Fitting a minibinder to a DJ-1/PfpI family protein

The starting design is a 94-residue minibinder that lays four strands against a DJ-1/PfpI family protein from Campylobacterales.

Target sequence: MARVCVPLAKGFEEIEAVSLIDVMRRGGIDVVVAGVNEELVTGANGITLKADTDIKYVIADDLDMIVLPGGWDGTYALAENPTVQQLLKEMQAKEKIVGAICAAP

Starting design: SLHLFAFEADSGQAIELPGKNGSVVLILINAEADVDAQLDAAERYLRRAARRSGRLLILLIYRGSDRQEVRVYEDVTLDEVDDVIDDFRRRVHR

In silico complex, binder last:
Amino acid sequence: MARVCVPLAKGFEEIEAVSLIDVMRRGGIDVVVAGVNEELVTGANGITLKADTDIKYVIADDLDMIVLPGGWDGTYALAENPTVQQLLKEMQAKEKIVGAICAAP
Amino acid sequence: SLHLFAFEADSGQAIELPGKNGSVVLILINAEADVDAQLDAAERYLRRAARRSGRLLILLIYRGSDRQEVRVYEDVTLDEVDDVIDDFRRRVHR
């Protein structure tokens, strides 16, 4: 069974994030929602989600894929976070899948 | 490095994962490019995926400047792929 991390930072796009999580779970995929230093993560439109864990506890060896949801502020916050950067680097080094939904170039 | 992608008409790539009842396919249609070309390419991709797995769980996302469409299509077989794309195309163009 595939295991996928969906990291969330303040400013994430709720429709994209929830849709990714919901559909993957319906398909029987083990989805871990990881907050960035927050257990309760508020999206760009004011909806707050409770993460399953914090990104600092996510281990690349445990994952098949990491999928970044859209949202300008949320994506920017993820890209600047050193823990997220290290996890992405480890995923690539282990030849695991890194995907993203992008709102713009 | 981080790889960012949306479904591109030329590449025919999507995020596809093995699910419990067939593949899970995630597709973003980019409003800033030729939408109908992307949908045509998505249809070709989905047909290949349905041949491989028999059934698909599909998430289709369209994000335009003023609105978006998000649709989930469950238990999609090869014979139903054209109906799925036709339905989504109508919603995107309404």
């Amino acid at each position: 069974m595939a295991r996928v991390c969906v990291p969330l930072a303040k400013g994430f796009e709720e429709i994209e994030a929830v849709s990714l999580i919901d559909v993957m779970r319906r398909g029987g995929i083990d989805v871990v929602v990881a907050g960035v230093n927050e257990e309760l993560v508020t999206g760009a439109n004011g909806i707050t989600l409770k993460a399953d864990t914090d990104i600092k506890y996510v281990i690349a060896d445990d994952l098949d894929m990491i999928v970044l949801p859209g949202g300008w502020d949320g994506t920017y916050a993820l890209a600047e976070n050193p823990t997220v950067q290290q996890l992405l680097k480890e995923m690539q080094a282990k030849e695991k899948i890194v995907g993203a939904i992008c709102a713009a170039p | 490095s981080l790889h960012l992608f949306a479904f591109e008409a030329d590449s025919g790539q999507a995020i596809e994962l093995p699910g419990k009842n067939g593949s899970v396919v995630l597709i973003l249609i980019n409003a800033e490019a030729d939408v109908d070309a992307q949908l045509d390419a998505a249809e070709r991709y989905l047909r290949r995926a349905a041949r491989r797995s028999g059934r698909l769980l599909i998430l289709l996302i369209y994000r335009g400047s003023d609105r978006q469409e998000v649709r989930v299509y469950e238990d999609v077989t090869l014979d139903e792929v054209d109906d799925v794309i036709d339905d989504f195309r109508r919603r995107v163009h309404r």

All structures and effects described here come from computer prediction of the interface, not from measurement.

Binder L57, L59 and V72 gather around V23 on a target helix, while binder I15 and L17 cover target M65. Two salt bridges join binder R63 to target E16 and binder E74 to target R26. Mutations are always in the binder. Each mutant is built on and compared with the reference, the best design so far.

1. L2P changes a loop leucine touching target V98, and R63S removes the third-strand arginine contacting target E16, C102 and A103. The mutant outperforms the starting design in silico and becomes the reference. P2 has no stable contact, but binder S63 and Q68 both hydrogen-bond to target E16. These bonds may compensate for the salt bridge, though neither mutation is tested alone.

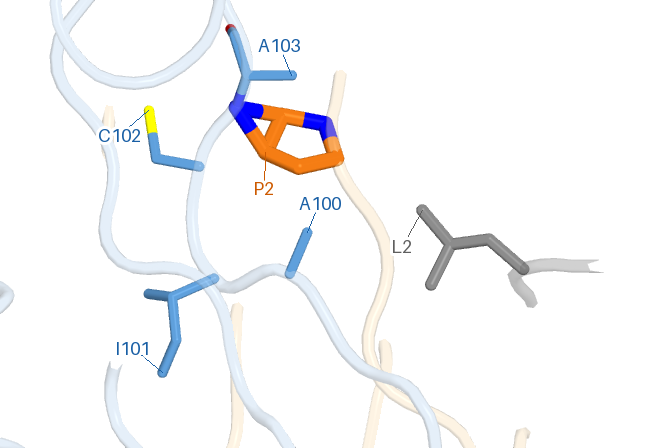
L2P near target A100 to A103, with the old binder overlaid on the new pose, the old side chain gray, the new orange and target residues blue. Each close-up shows one of several predicted models, with close polar atoms joined by dashes; the text goes by what most predictions agree on, which may be fewer bonds.

2. L28G removes a second-strand side chain resting on target I101. The result is a better predicted binder, and the mutation is kept. Glycine only grazes that residue, while binder I15 gains target V67, G99 and I101. Removing bulk may let the first strand settle closer.

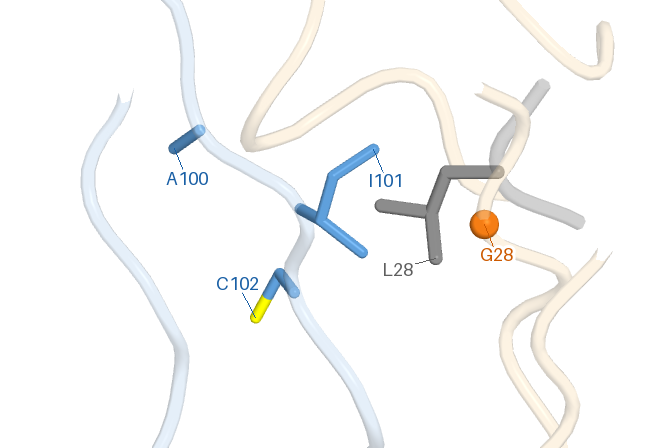
L28G beside target A100, I101 and C102.

3. P2I and G19H alter loop residues that brush target I97 and G27 respectively, while L17M replaces a first-strand leucine nestled among target V4, M24, I29 and M65. This mutant underperforms heavily in silico and is dropped. I2 and H19 gain contact, but M17 loses target V4, and binder K20 loses its backbone hydrogen bond to target G27. Disturbing that loop may cost more than the added packing returns.

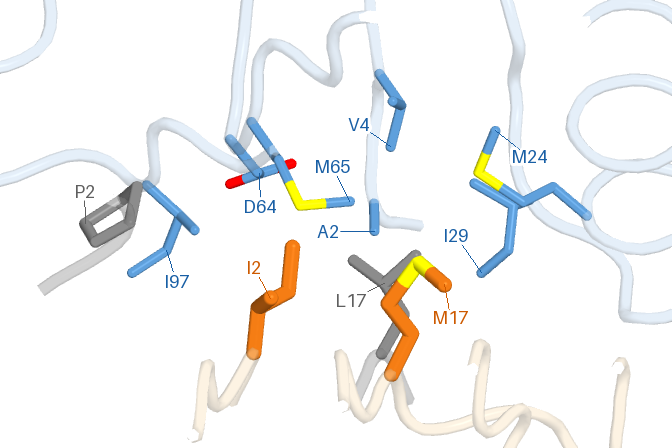
L17M and P2I with target V4, M24, I29, D64, M65 and I97.

4. F5P replaces a loop phenylalanine that has no consistent target partner in the reference. Predicted binding hardly moves, so the reference stays. Proline finds no partner either, suggesting that the aromatic ring contributes little.

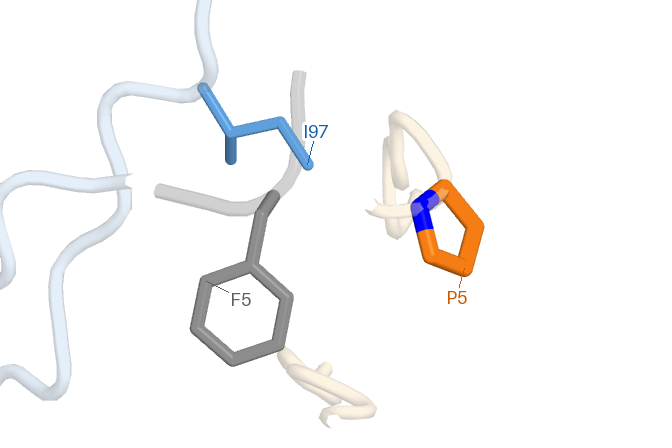
F5P near target I97, with the old binder overlaid on the new pose.

5. F5V changes the same loop residue, V24M a second-strand valine against target G27, and L59M a third-strand leucine against target S19, L20 and V23. The mutant is a far poorer predicted binder and is discarded. It cannot be placed reliably on the target, so contacts offer no explanation and no single mutation can be blamed.

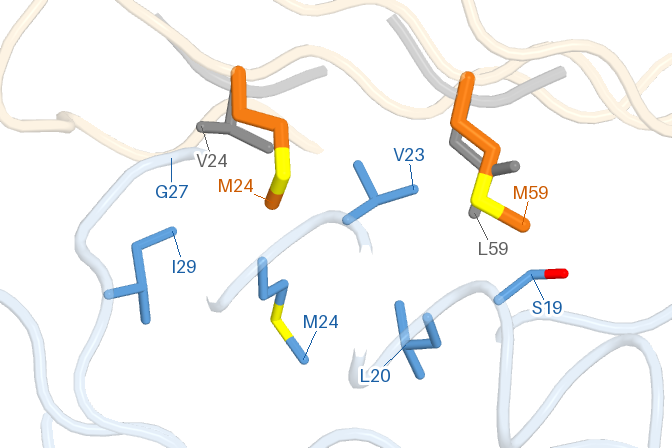
L59M and V24M with target S19, L20, V23 and G27.

6. F5L, at the unengaged loop position, accompanies E32A, which removes a loop glutamate skimming target A104 and P105. The pair ties with the reference in silico and is not kept. Neither new residue holds a contact, so both side chains seem peripheral.

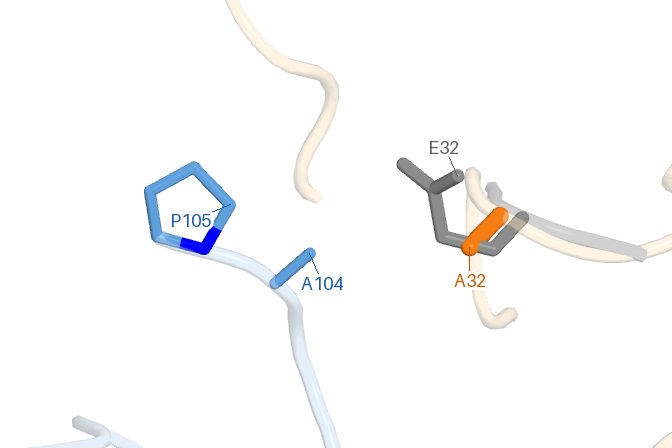
E32A near target A104 and P105.

7. L59K replaces the leucine on target S19, L20 and V23, and S63V replaces a serine now lying against target A103. In silico the mutant badly underperforms the reference, which stands. K59 touches the same helix residues, and V63 meets target C102. Burying a charge against nonpolar side chains is a plausible cost, although valine may share the blame.

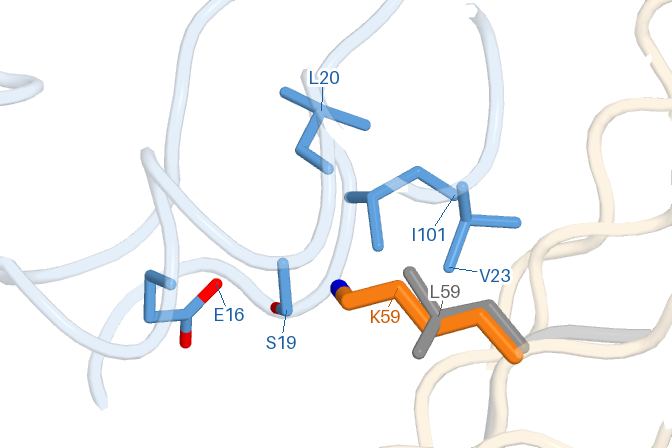
L59K among target E16, S19, L20, V23 and I101.

8. F5Y alters the free loop position, L17A shortens the leucine among target V4, M24, I29 and M65, and V24I enlarges the valine on target G27. This gives a poorer predicted binder, which is set aside. Y5 stays unengaged and I24 adds target I29, which A17 scarcely reaches. The leucine's lost packing is the likeliest cause.

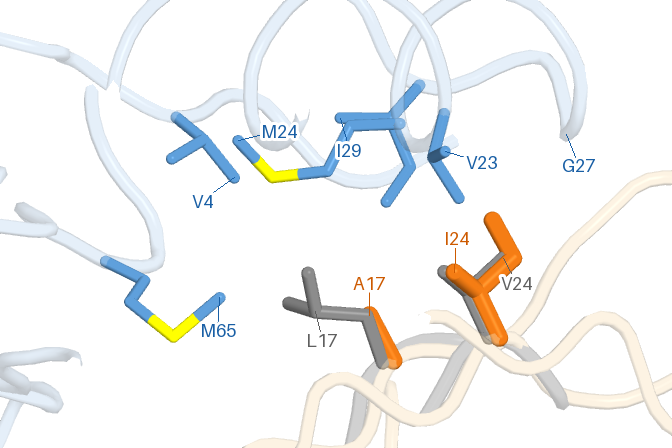
V24I and L17A with target V4, M24, G27, I29 and M65.

9. I15T makes a polar residue of the first-strand isoleucine touching target M65, V67, G99 and I101. Computed binding is about level, and the reference is retained. The pose shifts, T15 meets target M65 and I97, and binder L17 loses target V4 and M24. The binder apparently has another, comparable way to sit.

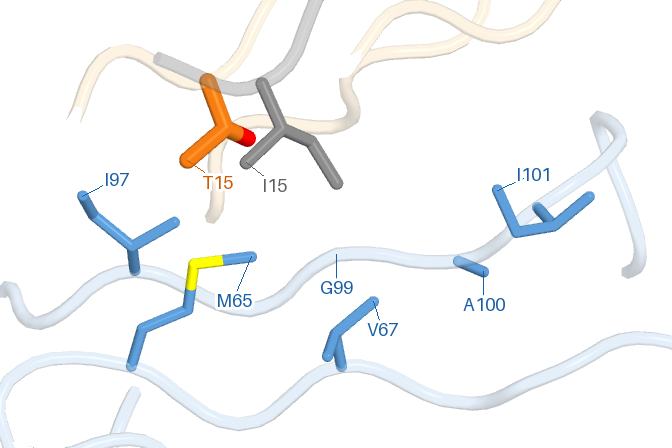
I15T with target M65, V67, I97, G99 and I101.

10. I61S shrinks a third-strand isoleucine leaning on target I101. The mutant matches the reference in silico without replacing it. Serine makes only glancing contact with target E16 and I101, so the isoleucine's packing appears dispensable.

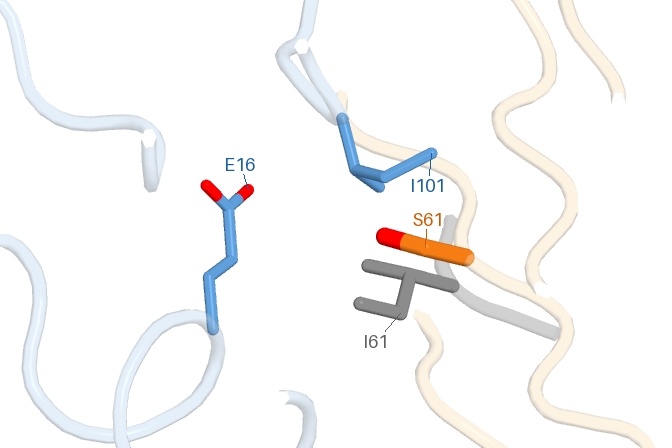
I61S near target E16 and I101.

11. E16D changes a first-strand binder residue with no lasting contact, L59A trims the leucine on target S19, L20 and V23, and V70Y enlarges a fourth-strand valine on target I15. A much poorer predicted binder results, and nothing is kept. D16 stays unengaged, A59 retains only target V23, and Y70 meets target S19. The pose shifts, taking binder I15 off target G99 and I101. A gap left by leucine, or the tyrosine's bulk, could be responsible.

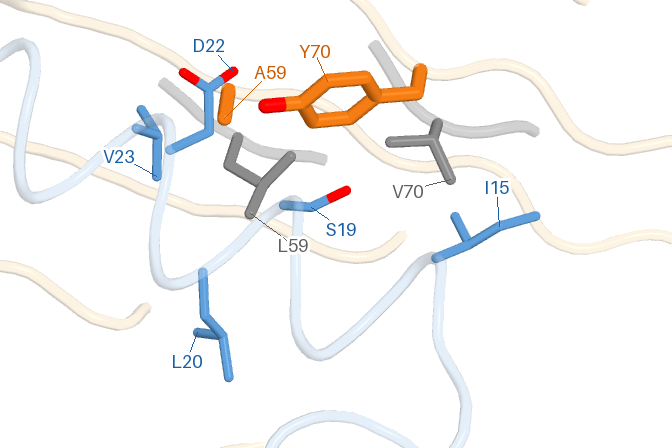
L59A and V70Y with target I15, S19, L20 and V23.

12. L59I swaps the leucine on target S19, L20 and V23 for its isomer. The mutant underperforms by a wide margin in silico and is rejected. No dependable binding arrangement emerges. Isoleucine is just as large and nonpolar but branches nearer the backbone, so this site probably selects for shape.

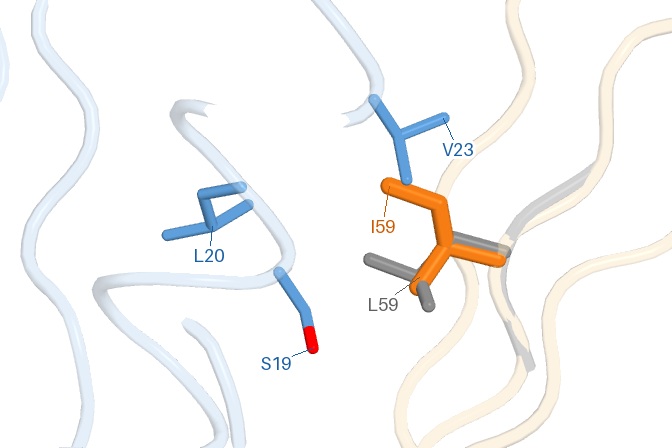
L59I with target S19, L20 and V23.

13. I15V shortens the isoleucine on target M65, V67, G99 and I101, while I61M and S63K replace residues on target I101 and A103 respectively. Together they outperform the reference in silico and are carried forward. In a shifted pose, V15 touches target M65 and I97, M61 keeps target I101, and K63 forms a salt bridge with target E16. Since I15T changes contacts similarly without benefit, the charge pair is a plausible explanation, though it is not isolated.

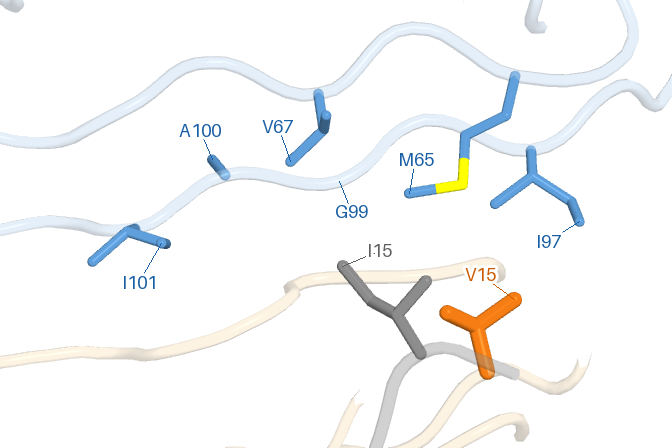
I15V with target M65, V67, I97, G99 and I101.

14. S1R replaces the terminal serine, which lightly touches target C102, and E8I replaces a loop glutamate with no regular partner. Predicted binding is essentially unchanged, and neither is adopted. R1 lies against target W72, and I8 makes a backbone hydrogen bond with target V98. Such contacts may add little if the loop is flexible.

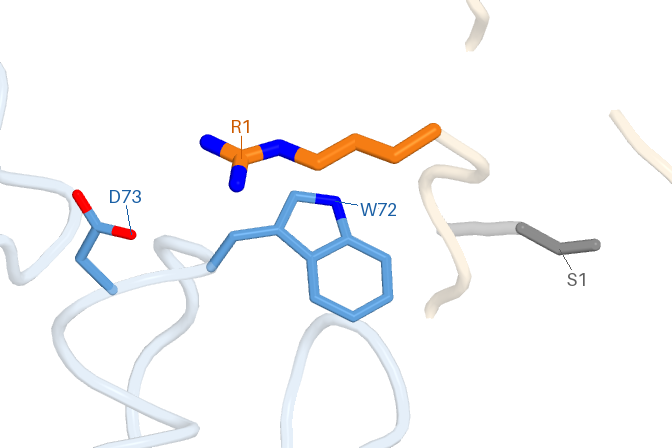
S1R near target W72 and D73, with the old binder overlaid on the new pose.

15. L4T changes a loop leucine on target I101, P18I a first-strand proline on target A2, and L26M a second-strand leucine on target M24. The combination underperforms in silico, leaving the reference in place. The binder shifts and M26 adds target L20, but T4 and I18 make only faint contacts, and binder V15 loses target I97. These losses may outweigh new hydrogen bonds from binder K20 and N21.

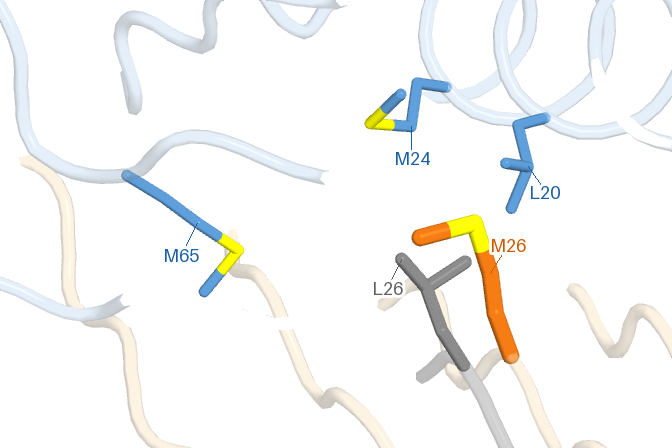
L26M with target L20, M24 and M65.

16. L4F replaces the leucine on target I101, and F5Y changes a residue whose backbone now hydrogen-bonds to target A100. The mutant is a comparable predicted binder, and the reference holds. Both positions lose their contacts, while binder F7 reaches target V67, perhaps in compensation.

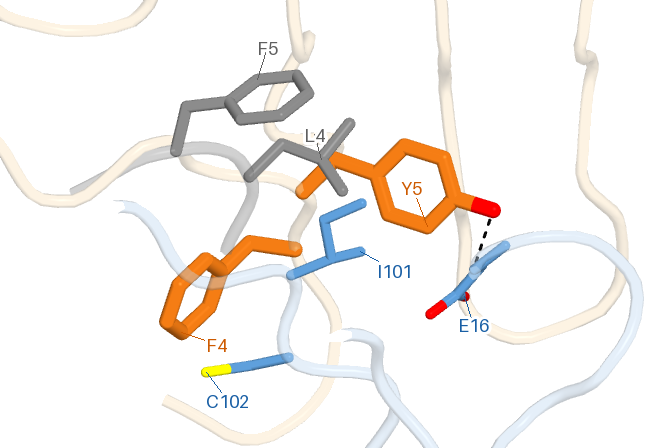
F5Y and L4F near target E16, I101 and C102, with the old binder overlaid on the new pose.

17. On the fourth strand, Q68M replaces a glutamine grazing target E13 and I15, and E74R reverses the charge paired with target R26. The mutant performs much like the reference in silico and is not retained. M68 rests on target E16, and R74 sits near the like-charged target R26. New backbone hydrogen bonds from binder L4 and E8 may offset repulsion, or the salt bridge may matter little.

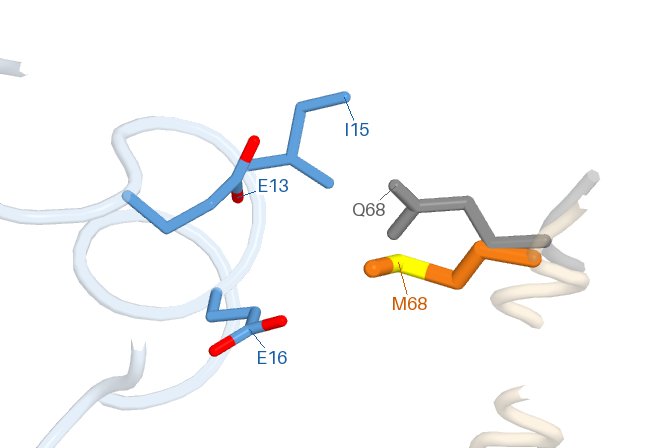
Q68M with target E13, I15 and E16.

The best design overall is mutant 13, a far better predicted binder than the start, with a confidently modelled interface. Relative to the start, it carries L2P, I15V, L28G, I61M and R63K.

Final design: SPHLFAFEADSGQAVELPGKNGSVVLIGINAEADVDAQLDAAERYLRRAARRSGRLLILLMYKGSDRQEVRVYEDVTLDEVDDVIDDFRRRVHR

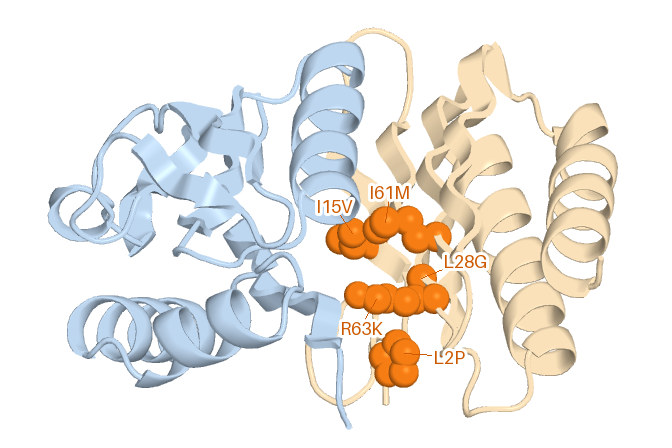
The final complex, with the target pale blue, the binder pale orange and side chains that differ from the start as orange spheres.

The predictions favor a nonpolar sheet face covering the target helix around L20 and V23 and extending to target I29 and M65. The clearest preference is leucine at binder position 59: every mutant replacing it fares far worse, although only isoleucine is tested alone. Leucine also appears preferred at binder position 17, on evidence from combined mutations. Binder V24, L26, L57 and V72 complete this face, and the K20 backbone bonds to target G27.

Near target I101, the predictions favor glycine over leucine at binder position 28. They also seem to favor a polar partner for target E16, supplied by lysine at binder position 63. Binder positions 15 and 61 accept smaller polar residues, and position 5 tolerates varied side chains. The changes to avoid are reshaping, shrinking or charging binder L59 and, less certainly, disturbing L17 and the loop that follows it.